# Side-chain choices in an antibody against a Bacillus YdbC family protein

The starting design is an antibody Fv that sits against a helical stretch of its target, a YdbC family protein from Bacillus, and reaches onto the neighbouring strands and loops.

Target sequence: MEKTNAETVPFAEGNVLKLIRCKSAEQKLQAFSEAQAKWAPLQNVSGFIRQWGGWMETEDGPEAVVLALWKSKHDYLNFMAEHHDEIYERTHQKGTFESINITLFEDPAEISETLQNNTPAPVPEWTVMGSGRLRDPHSLS

Starting design: VH: EVQLVQSGAEVKKPGSSVKVSCKASGYKFTFHFMHWVRQAPGQGLEWIGEIVAYDGETKYNQKFKDRATLTVDKSTSTAYMELSSLRSEDTAVYYCARGGEYLSSRALDVWGQGTLVTVSS VL: DIQMTQSPSSVSASVGDRVTITCKASQSISSFLAWYQQKPGKSPKLLIYKTNDLQSGVPSRFSDSGSGTDFTLTISSLQPEDFATYFCQQARSLPLTFGGGTKVEIK

Folding the sequences together gives this model.
């Protein structure tokens, strides 16, 4: 089997990927996008690596797909306990979607597969970069 | 489907202990908090404590700190609440409840069916 | 501890009525409030949490409002399945605390 230069480096044990899928009514899509762009306070949360996303087309219309990487499960759980609700409140995201589905991944192979299978049309304003480190999945080191 | 299934009703004497189990299924157990809440007959809801399923870290309502012990068994996705030095006023239905995925770890989106603990002499 | 004062303690209403339940916190909880419905012999069910008003399966006749200390749950047109006890819960700080409940009864 031949491998290309694009062969990814595995995620480290302990890393967590959060996959968020939201469906919004057509009249709420702009409000969702504006709220999702207000997650900048994440950049200072311990163990946060990166959040990004955009739109994927589905049979039922566009679906927001948001991906977030965390250094460890402990860091993710501390964020949920101590920071999430305050940040969420300030975004005014409440009421901008009709459904939400969240899946969490901790197995490095599942993280890699999930990222490969969830490639939304990006909305650059949704991107937040943290201080946590993660190897580029397309590089070897 | 997310479910929390609790152990059966218990009748206890004052001064004894009870340990209630809560078996979780349908979600990744170690990514959530488990809470314990009780409801005495004809009364409201009272929070006992929370436990982080991943590492077993706990926080307790101060009222229960000296008598309640929360634990988890990650291999069986089961949470436990033990209450010692039981009194008649501990007679209540005891619930386990999960912190939500997108919601706060402290909004309780899935509840067990409840376990009646009766303390009588 | 943050005390949650809920009123009324009971309300008698008919199908189709608008029902309003209030919940007051002893100090600001921002918007960190959850509402639960409990039917007799059953465990509570989360209806609404301020940061996510799209709890799956909750009918649109349920809505909430408020921030700070004063909060309201509204059922816009009461249905037969809505006869239950309703609780508020603050999620701002530990210990988590609940209102005393409001029993909605058939008139």
């Amino acid at each position: 089997m031949e491998k290309t230069n694009a062969e990814t480096v595995p995620f480290a044990e302990g890393n967590v990927l959060k996959l968020i899928r939201c469906k919004s009514a057509e009249q709420k899509l702009q409000a969702f996008s504006e709220a999702q762009a207000k997650w900048a306070p994440l950049q200072n949360v311990s163990g946060f690596i990166r959040q990004w996303g955009g739109w994927m087309e589905t049979e039922d219309g566009p679906e927001a797909v948001v991906l977030a990487l965390w250094k460890s499960k402990h860091d993710y759980l501390n964020f949920m306990a101590e920071h999430h609700d305050e940040i969420y409140e300030r975004t005014h995201q409440k009421g901008t979607f009709e459904s939400i589905n969240i899946t969490l991944f901790e197995d490095p192979a599942e993280i890699s597969e999930t990222l490969q299978n969830n490639t939304p049309a990006p909305v650059p304003e949704w991107t937040v970069m943290g201080s946590g480190r993660l190897r580029d999945p397309h590089s070897l080191s | 489907e997310v479910q929390l299934v609790q152990s059966g009703a218990e009748v206890k004497k004052p001064g004894s202990s009870v340990k209630v189990s809560c078996k979780a299924s349908g979600y990744k157990f170690t990514f959530h908090f488990m809470h314990w809440v009780r409801q005495a007959p004809g009364q409201g809801l009272e929070w006992i404590g929370e436990i982080v399923a991943y590492d077993g870290e706990t926080k307790y309502n101060q009222k229960f700190k000296d008598r309640a012990t929360l634990t988890v068994d990650k291999s069986t996705s089961t949470a436990y609440m033990e209450l010692s030095s039981l009194r008649s006023e501990d007679t209540a239905v005891y619930y386990c409840a999960r912190g939500g995925e997108y919601l706060s770890s402290r909004a309780l989106d899935v509840w067990g069916q409840g376990t009646l603990v009766t303390v009588s002499s | 501890d943050i005390q949650m004062t809920q009123s009324p303690s009971s309300v008698s209403a008919s199908v189709g009525d608008r029902v309003t339940i209030t919940c007051k916190a002893s100090q600001s909880i921002s918007s960190f409030l959850a509402w639960y419905q409990q039917k007799p012999g059953k465990s509570p069910k989360l209806l609404i949490y301020k940061t996510n008003d799209l709890q799956s399966g909750v009918p649109s006749r349920f809505s909430d409002s408020g921030s700070g200390t004063d909060f309201t749950l509204t059922i816009s047109s009461l249905q037969p399945e809505d006869f239950a006890t309703y609780f508020c819960q603050q999620a701002r700080s530990l210990p988590l605390t609940f209102g005393g409940g409001t029993k909605v009864e058939i008139k």

None of these binders has been made or tested; all structures and binding effects are computed. Numbering is sequential along each chain.

Heavy-chain F31 lies among target V16, K73, Y76, L104 and E106, while heavy-chain F33, V52 and Y54 gather around target L77. The target's acidic E82, D85, E86 and E89 face both antibody chains, and CDR-L2 extends from target Y88 to the region around K94 and F97. Each design below adds one mutation to the current lead, the best variant so far.

## 1. Light-chain F to R at position 32

In CDR-L1, F32 rests against target D85, E86 and E89. The complex bearing arginine here is likely looser than that of the starting design, which remains the lead.

The arginine cannot be placed reliably. Although a positive charge seems suited to acidic neighbours, the flat ring may supply packing that a flexible side chain cannot replace.

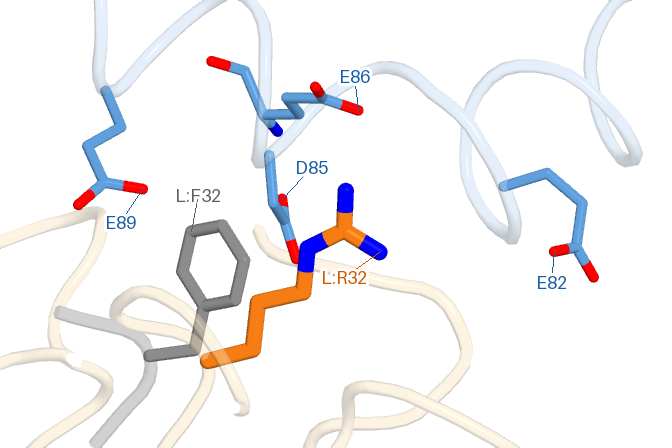
Light-chain F to R at position 32, with the old side chain in gray, the new one in orange, and target E82, D85, E86 and E89 in blue. Dashes in these pictures mark polar contacts in a single prediction; the text follows the consensus of the predictions, so the two can differ.

## 2. Heavy-chain S to Y at position 104

S104, in CDR-H3, hydrogen-bonds to target D85. With tyrosine in its place, the interface is predicted to become weaker, and serine stays.

No dependable structure emerges. Tyrosine also has a hydroxyl, but carries it on a bulky ring that may not fit beside the target helix.

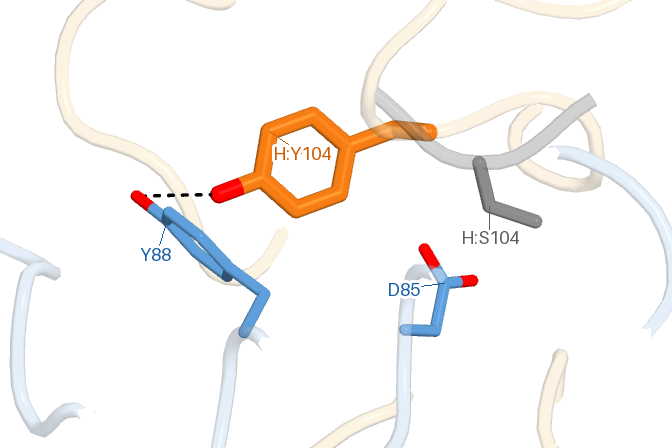
Heavy-chain S to Y at position 104, beside target D85 and Y88.

## 3. Heavy-chain S to P at position 105

The next CDR-H3 residue, S105, only grazes target M80 and A81. When proline is introduced, predicted binding improves, and this design becomes the current lead.

Proline packs against both residues. Its nonpolar ring probably suits methionine and alanine better than a hydroxyl does, and its restricted backbone may also steady the loop.

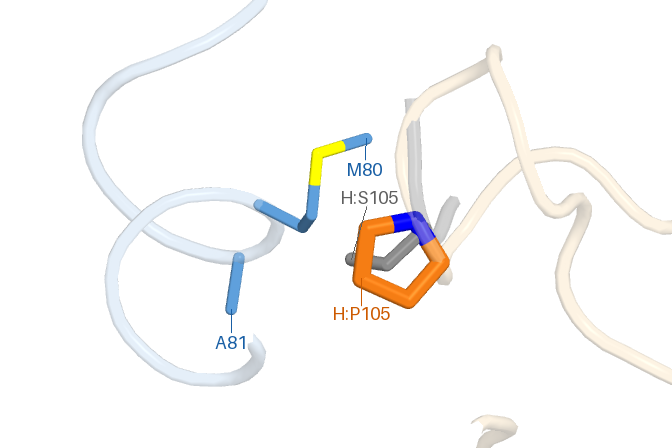
Heavy-chain S to P at position 105, beside target M80 and A81.

## 4. Heavy-chain H to Y at position 32

H32, in CDR-H1, makes marginal contact with target L77. Mutation to tyrosine probably impairs binding and is not kept.

Tyrosine merely brushes target L77 and L104. Elsewhere, heavy-chain R106 loses its salt bridge to target E82, and light-chain T51 and L54 lose their packing on target Y88 and F97, respectively. The larger ring may shift how the whole antibody sits.

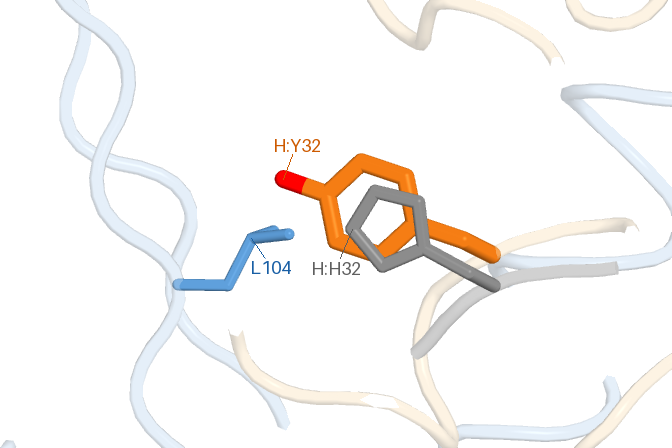
Heavy-chain H to Y at position 32, near target L104.

## 5. Heavy-chain F to V at position 33

F33, also in CDR-H1, covers target L77 and A81. The complex bearing valine is likely far looser than with the current lead, so phenylalanine stays.

The new contacts are uncertain. Valine is hydrophobic too, but is probably too short to reach across this patch of helix.

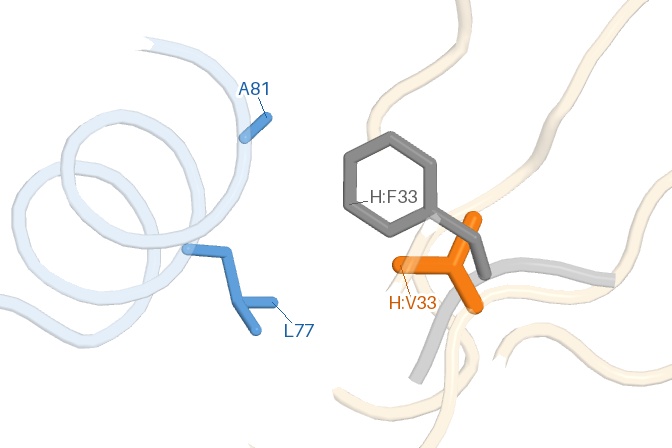
Heavy-chain F to V at position 33, with target L77 and A81.

## 6. Heavy-chain R to Y at position 106

R106, in CDR-H3, forms a salt bridge with target E82. Under the mutation to tyrosine, the interface is expected to become much weaker, and the lead is unchanged.

The modelled arrangement is unreliable, but a neutral ring cannot preserve the charge pair, which plausibly accounts for the loss.

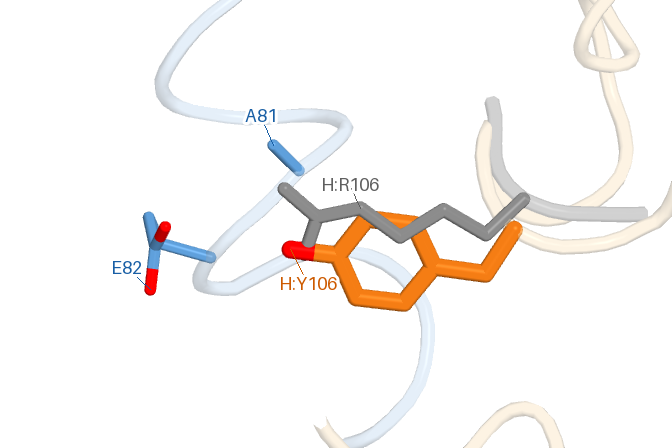
Heavy-chain R to Y at position 106, with target A81 and E82.

## 7. Heavy-chain F to E at position 33

This design returns to the ring that lies on target L77 and A81. When glutamate is introduced, predicted binding declines sharply, and the mutation is dropped.

The complex has no well-defined geometry. Like valine, glutamate gives up the broad aromatic surface, and it would probably also bury a charge against nonpolar side chains.

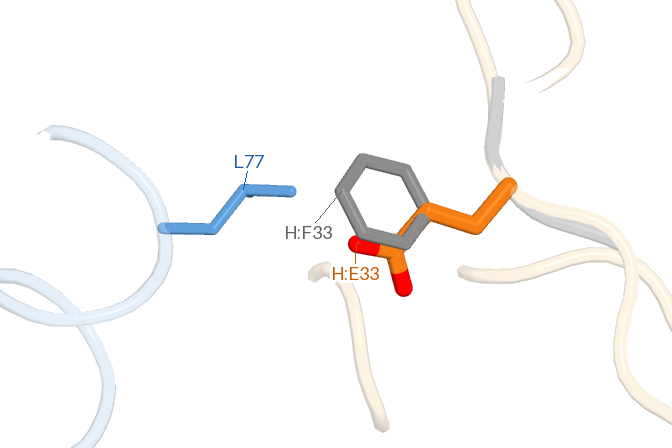
Heavy-chain F to E at position 33, near target L77, with the previous binder overlaid on the new pose.

## 8. Heavy-chain F to Y at position 31

F31, in CDR-H1, nestles among target V16, K73, Y76, L104 and E106. Mutation to tyrosine probably impairs binding severely, so the current lead stands.

The antibody's placement becomes too uncertain for contacts to explain the result. Tyrosine adds only a hydroxyl, which may be costly to bury in this partly hydrophobic site without a hydrogen-bond partner.

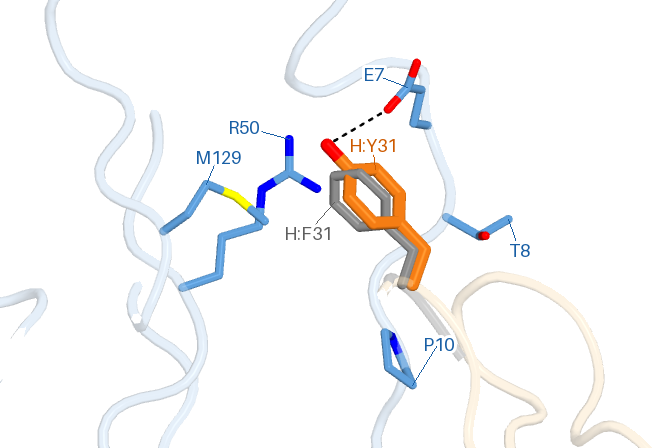
Heavy-chain F to Y at position 31, with the previous binder overlaid on the new pose and target E7, T8, P10, R50 and M129 drawn.

## 9. Light-chain S to K at position 31

S31, in CDR-L1, hydrogen-bonds to target E89. The complex bearing lysine is likely much looser than with the current lead, and serine is retained.

There is no trustworthy pose to inspect. Lysine could in principle pair with glutamate, but it may be too long for a spacing that suits serine.

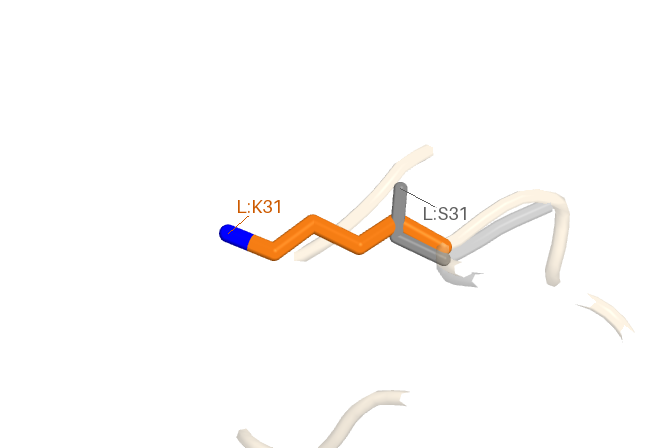
Light-chain S to K at position 31, with the previous binder overlaid on the new pose and no target residue close enough to draw.

## 10. Light-chain T to L at position 51

T51, in CDR-L2, leans on target Y88. With leucine here, the interface is predicted to become much stronger. This design, which also carries heavy-chain P105, becomes the current lead.

Leucine packs against target D85 and E89 as well as Y88, and heavy-chain L103 now settles onto target D85 and Y88. The longer nonpolar side chain probably fills space along the helix, where even acidic residues offer carbon atoms for packing.

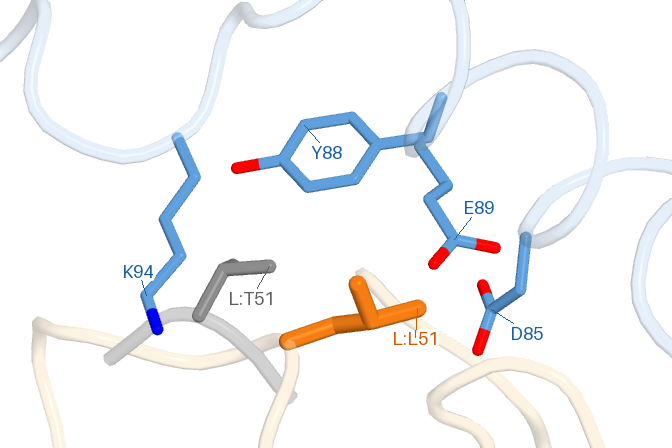
Light-chain T to L at position 51, with target D85, Y88, E89 and K94.

## 11. Heavy-chain L to A at position 103

In the current lead, L103 of CDR-H3 lies against target D85 and Y88. When alanine is introduced, computed binding declines, so leucine stays.

Alanine only skims target M80 and D85 and no longer reaches Y88. Trimming the side chain to a methyl group probably leaves a gap.

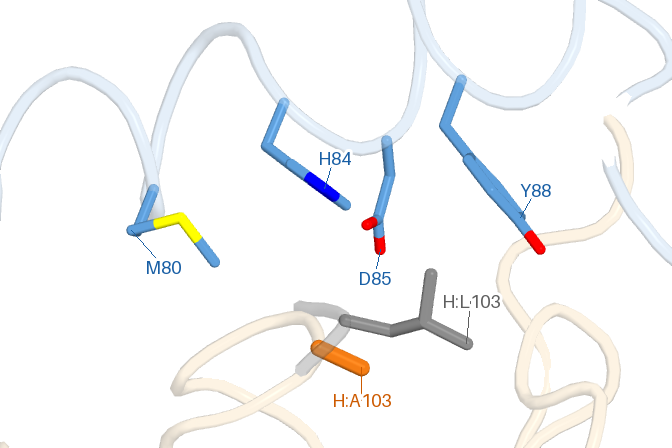
Heavy-chain L to A at position 103, with target M80, H84, D85 and Y88.

## 12. Heavy-chain P to R at position 105

P105, in CDR-H3, sits on target M80 and A81. Mutation to arginine probably impairs binding, and proline is kept.

Arginine still packs against target M80 and adds a hydrogen bond to target Y76, but gives up the packing on A81. Taken with the serine result, this suggests that proline's compact fit or rigidity is worth more here than a polar group.

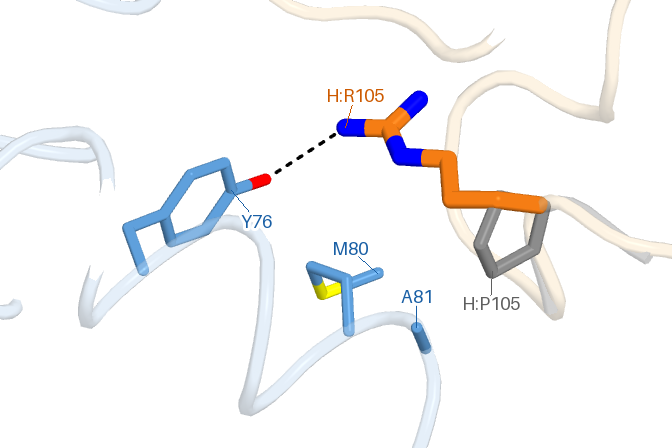
Heavy-chain P to R at position 105, with target Y76, M80 and A81.

## 13. Heavy-chain F to W at position 31

In the current lead, F31 of CDR-H1 touches target V16, K73, L104 and E106. The complex bearing tryptophan is likely tighter, and this design takes the lead.

Tryptophan keeps those contacts and also reaches target Y76. Its larger, mostly nonpolar ring system may fill the site without the projecting hydroxyl of tyrosine.

Changes elsewhere may contribute. Heavy-chain Y54 gains packing on target L77, heavy-chain Y102 hydrogen-bonds to target Y88, and the backbone of light-chain S31 hydrogen-bonds to target E89. Meanwhile, heavy-chain K28 loses its hydrogen bond to the backbone of target L104, and heavy-chain F33 stops packing on target L77.

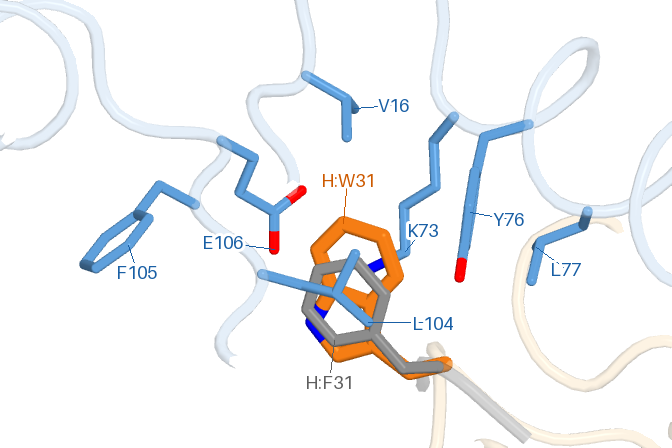
Heavy-chain F to W at position 31, among target V16, K73, Y76, L104 and E106.

## 14. Heavy-chain R to S at position 106

R106 of CDR-H3 now hydrogen-bonds to the backbone of target A81 as well as pairing with target E82. Under the mutation to serine, the interface is expected to become far weaker, and arginine remains.

Serine's contacts cannot be assigned with confidence. Since a small neutral residue fares poorly just as a large one does, arginine's charge and reach are probably what matter.

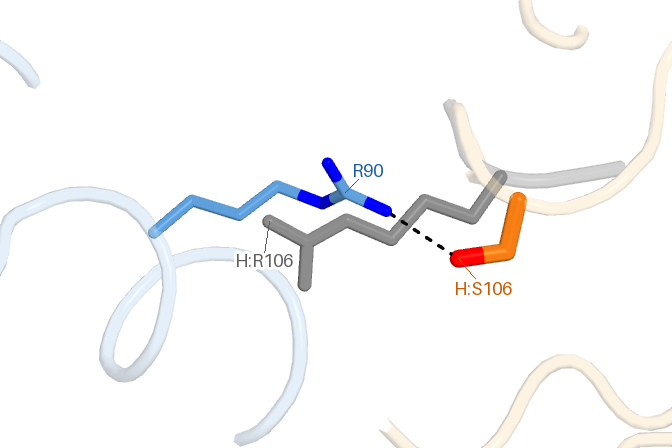
Heavy-chain R to S at position 106, with the previous binder overlaid on the new pose and target R90 drawn.

## The final design and what the target wants

Design 13 is the best of the series and is predicted to bind far better than the start, with a confidently modelled interface. It combines heavy-chain S to P at position 105, light-chain T to L at position 51 and heavy-chain F to W at position 31.

Final design: VH: EVQLVQSGAEVKKPGSSVKVSCKASGYKFTWHFMHWVRQAPGQGLEWIGEIVAYDGETKYNQKFKDRATLTVDKSTSTAYMELSSLRSEDTAVYYCARGGEYLSPRALDVWGQGTLVTVSS VL: DIQMTQSPSSVSASVGDRVTITCKASQSISSFLAWYQQKPGKSPKLLIYKLNDLQSGVPSRFSDSGSGTDFTLTISSLQPEDFATYFCQQARSLPLTFGGGTKVEIK

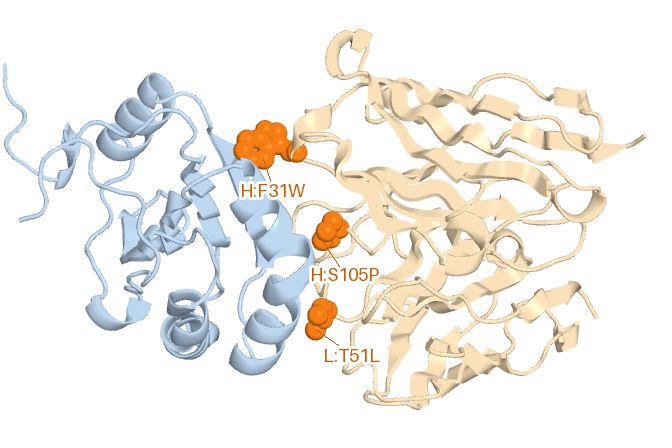
The final complex, with the target in pale blue, the binder in pale orange and the side chains that differ from the start as orange spheres.

The predictions favor close nonpolar packing along the target's helical stretch. In CDR-H1, this means tryptophan at heavy-chain 31, among target V16, Y76 and L104, and phenylalanine at heavy-chain 33, over target A81. Proline at heavy-chain 105 suits target M80 and A81, while leucines at heavy-chain 103 and light-chain 51 together cover target D85, Y88 and E89.

On the acidic surface, they favor arginine at heavy-chain 106 to pair with target E82, small serines at heavy-chain 104 and light-chain 31 to hydrogen-bond with target D85 and E89, and phenylalanine at light-chain 32 to lie on target D85 and E86.

They disfavor shortening the side chains at heavy-chain 33 and 103, putting charge at heavy-chain 33 or 105, removing it from heavy-chain 106, and placing tyrosine at heavy-chain 31, 32 or 104. Nearby acidic residues are not reason enough to add a positive charge: at light-chain 31 and 32, the predictions prefer the neutral side chains that already fit.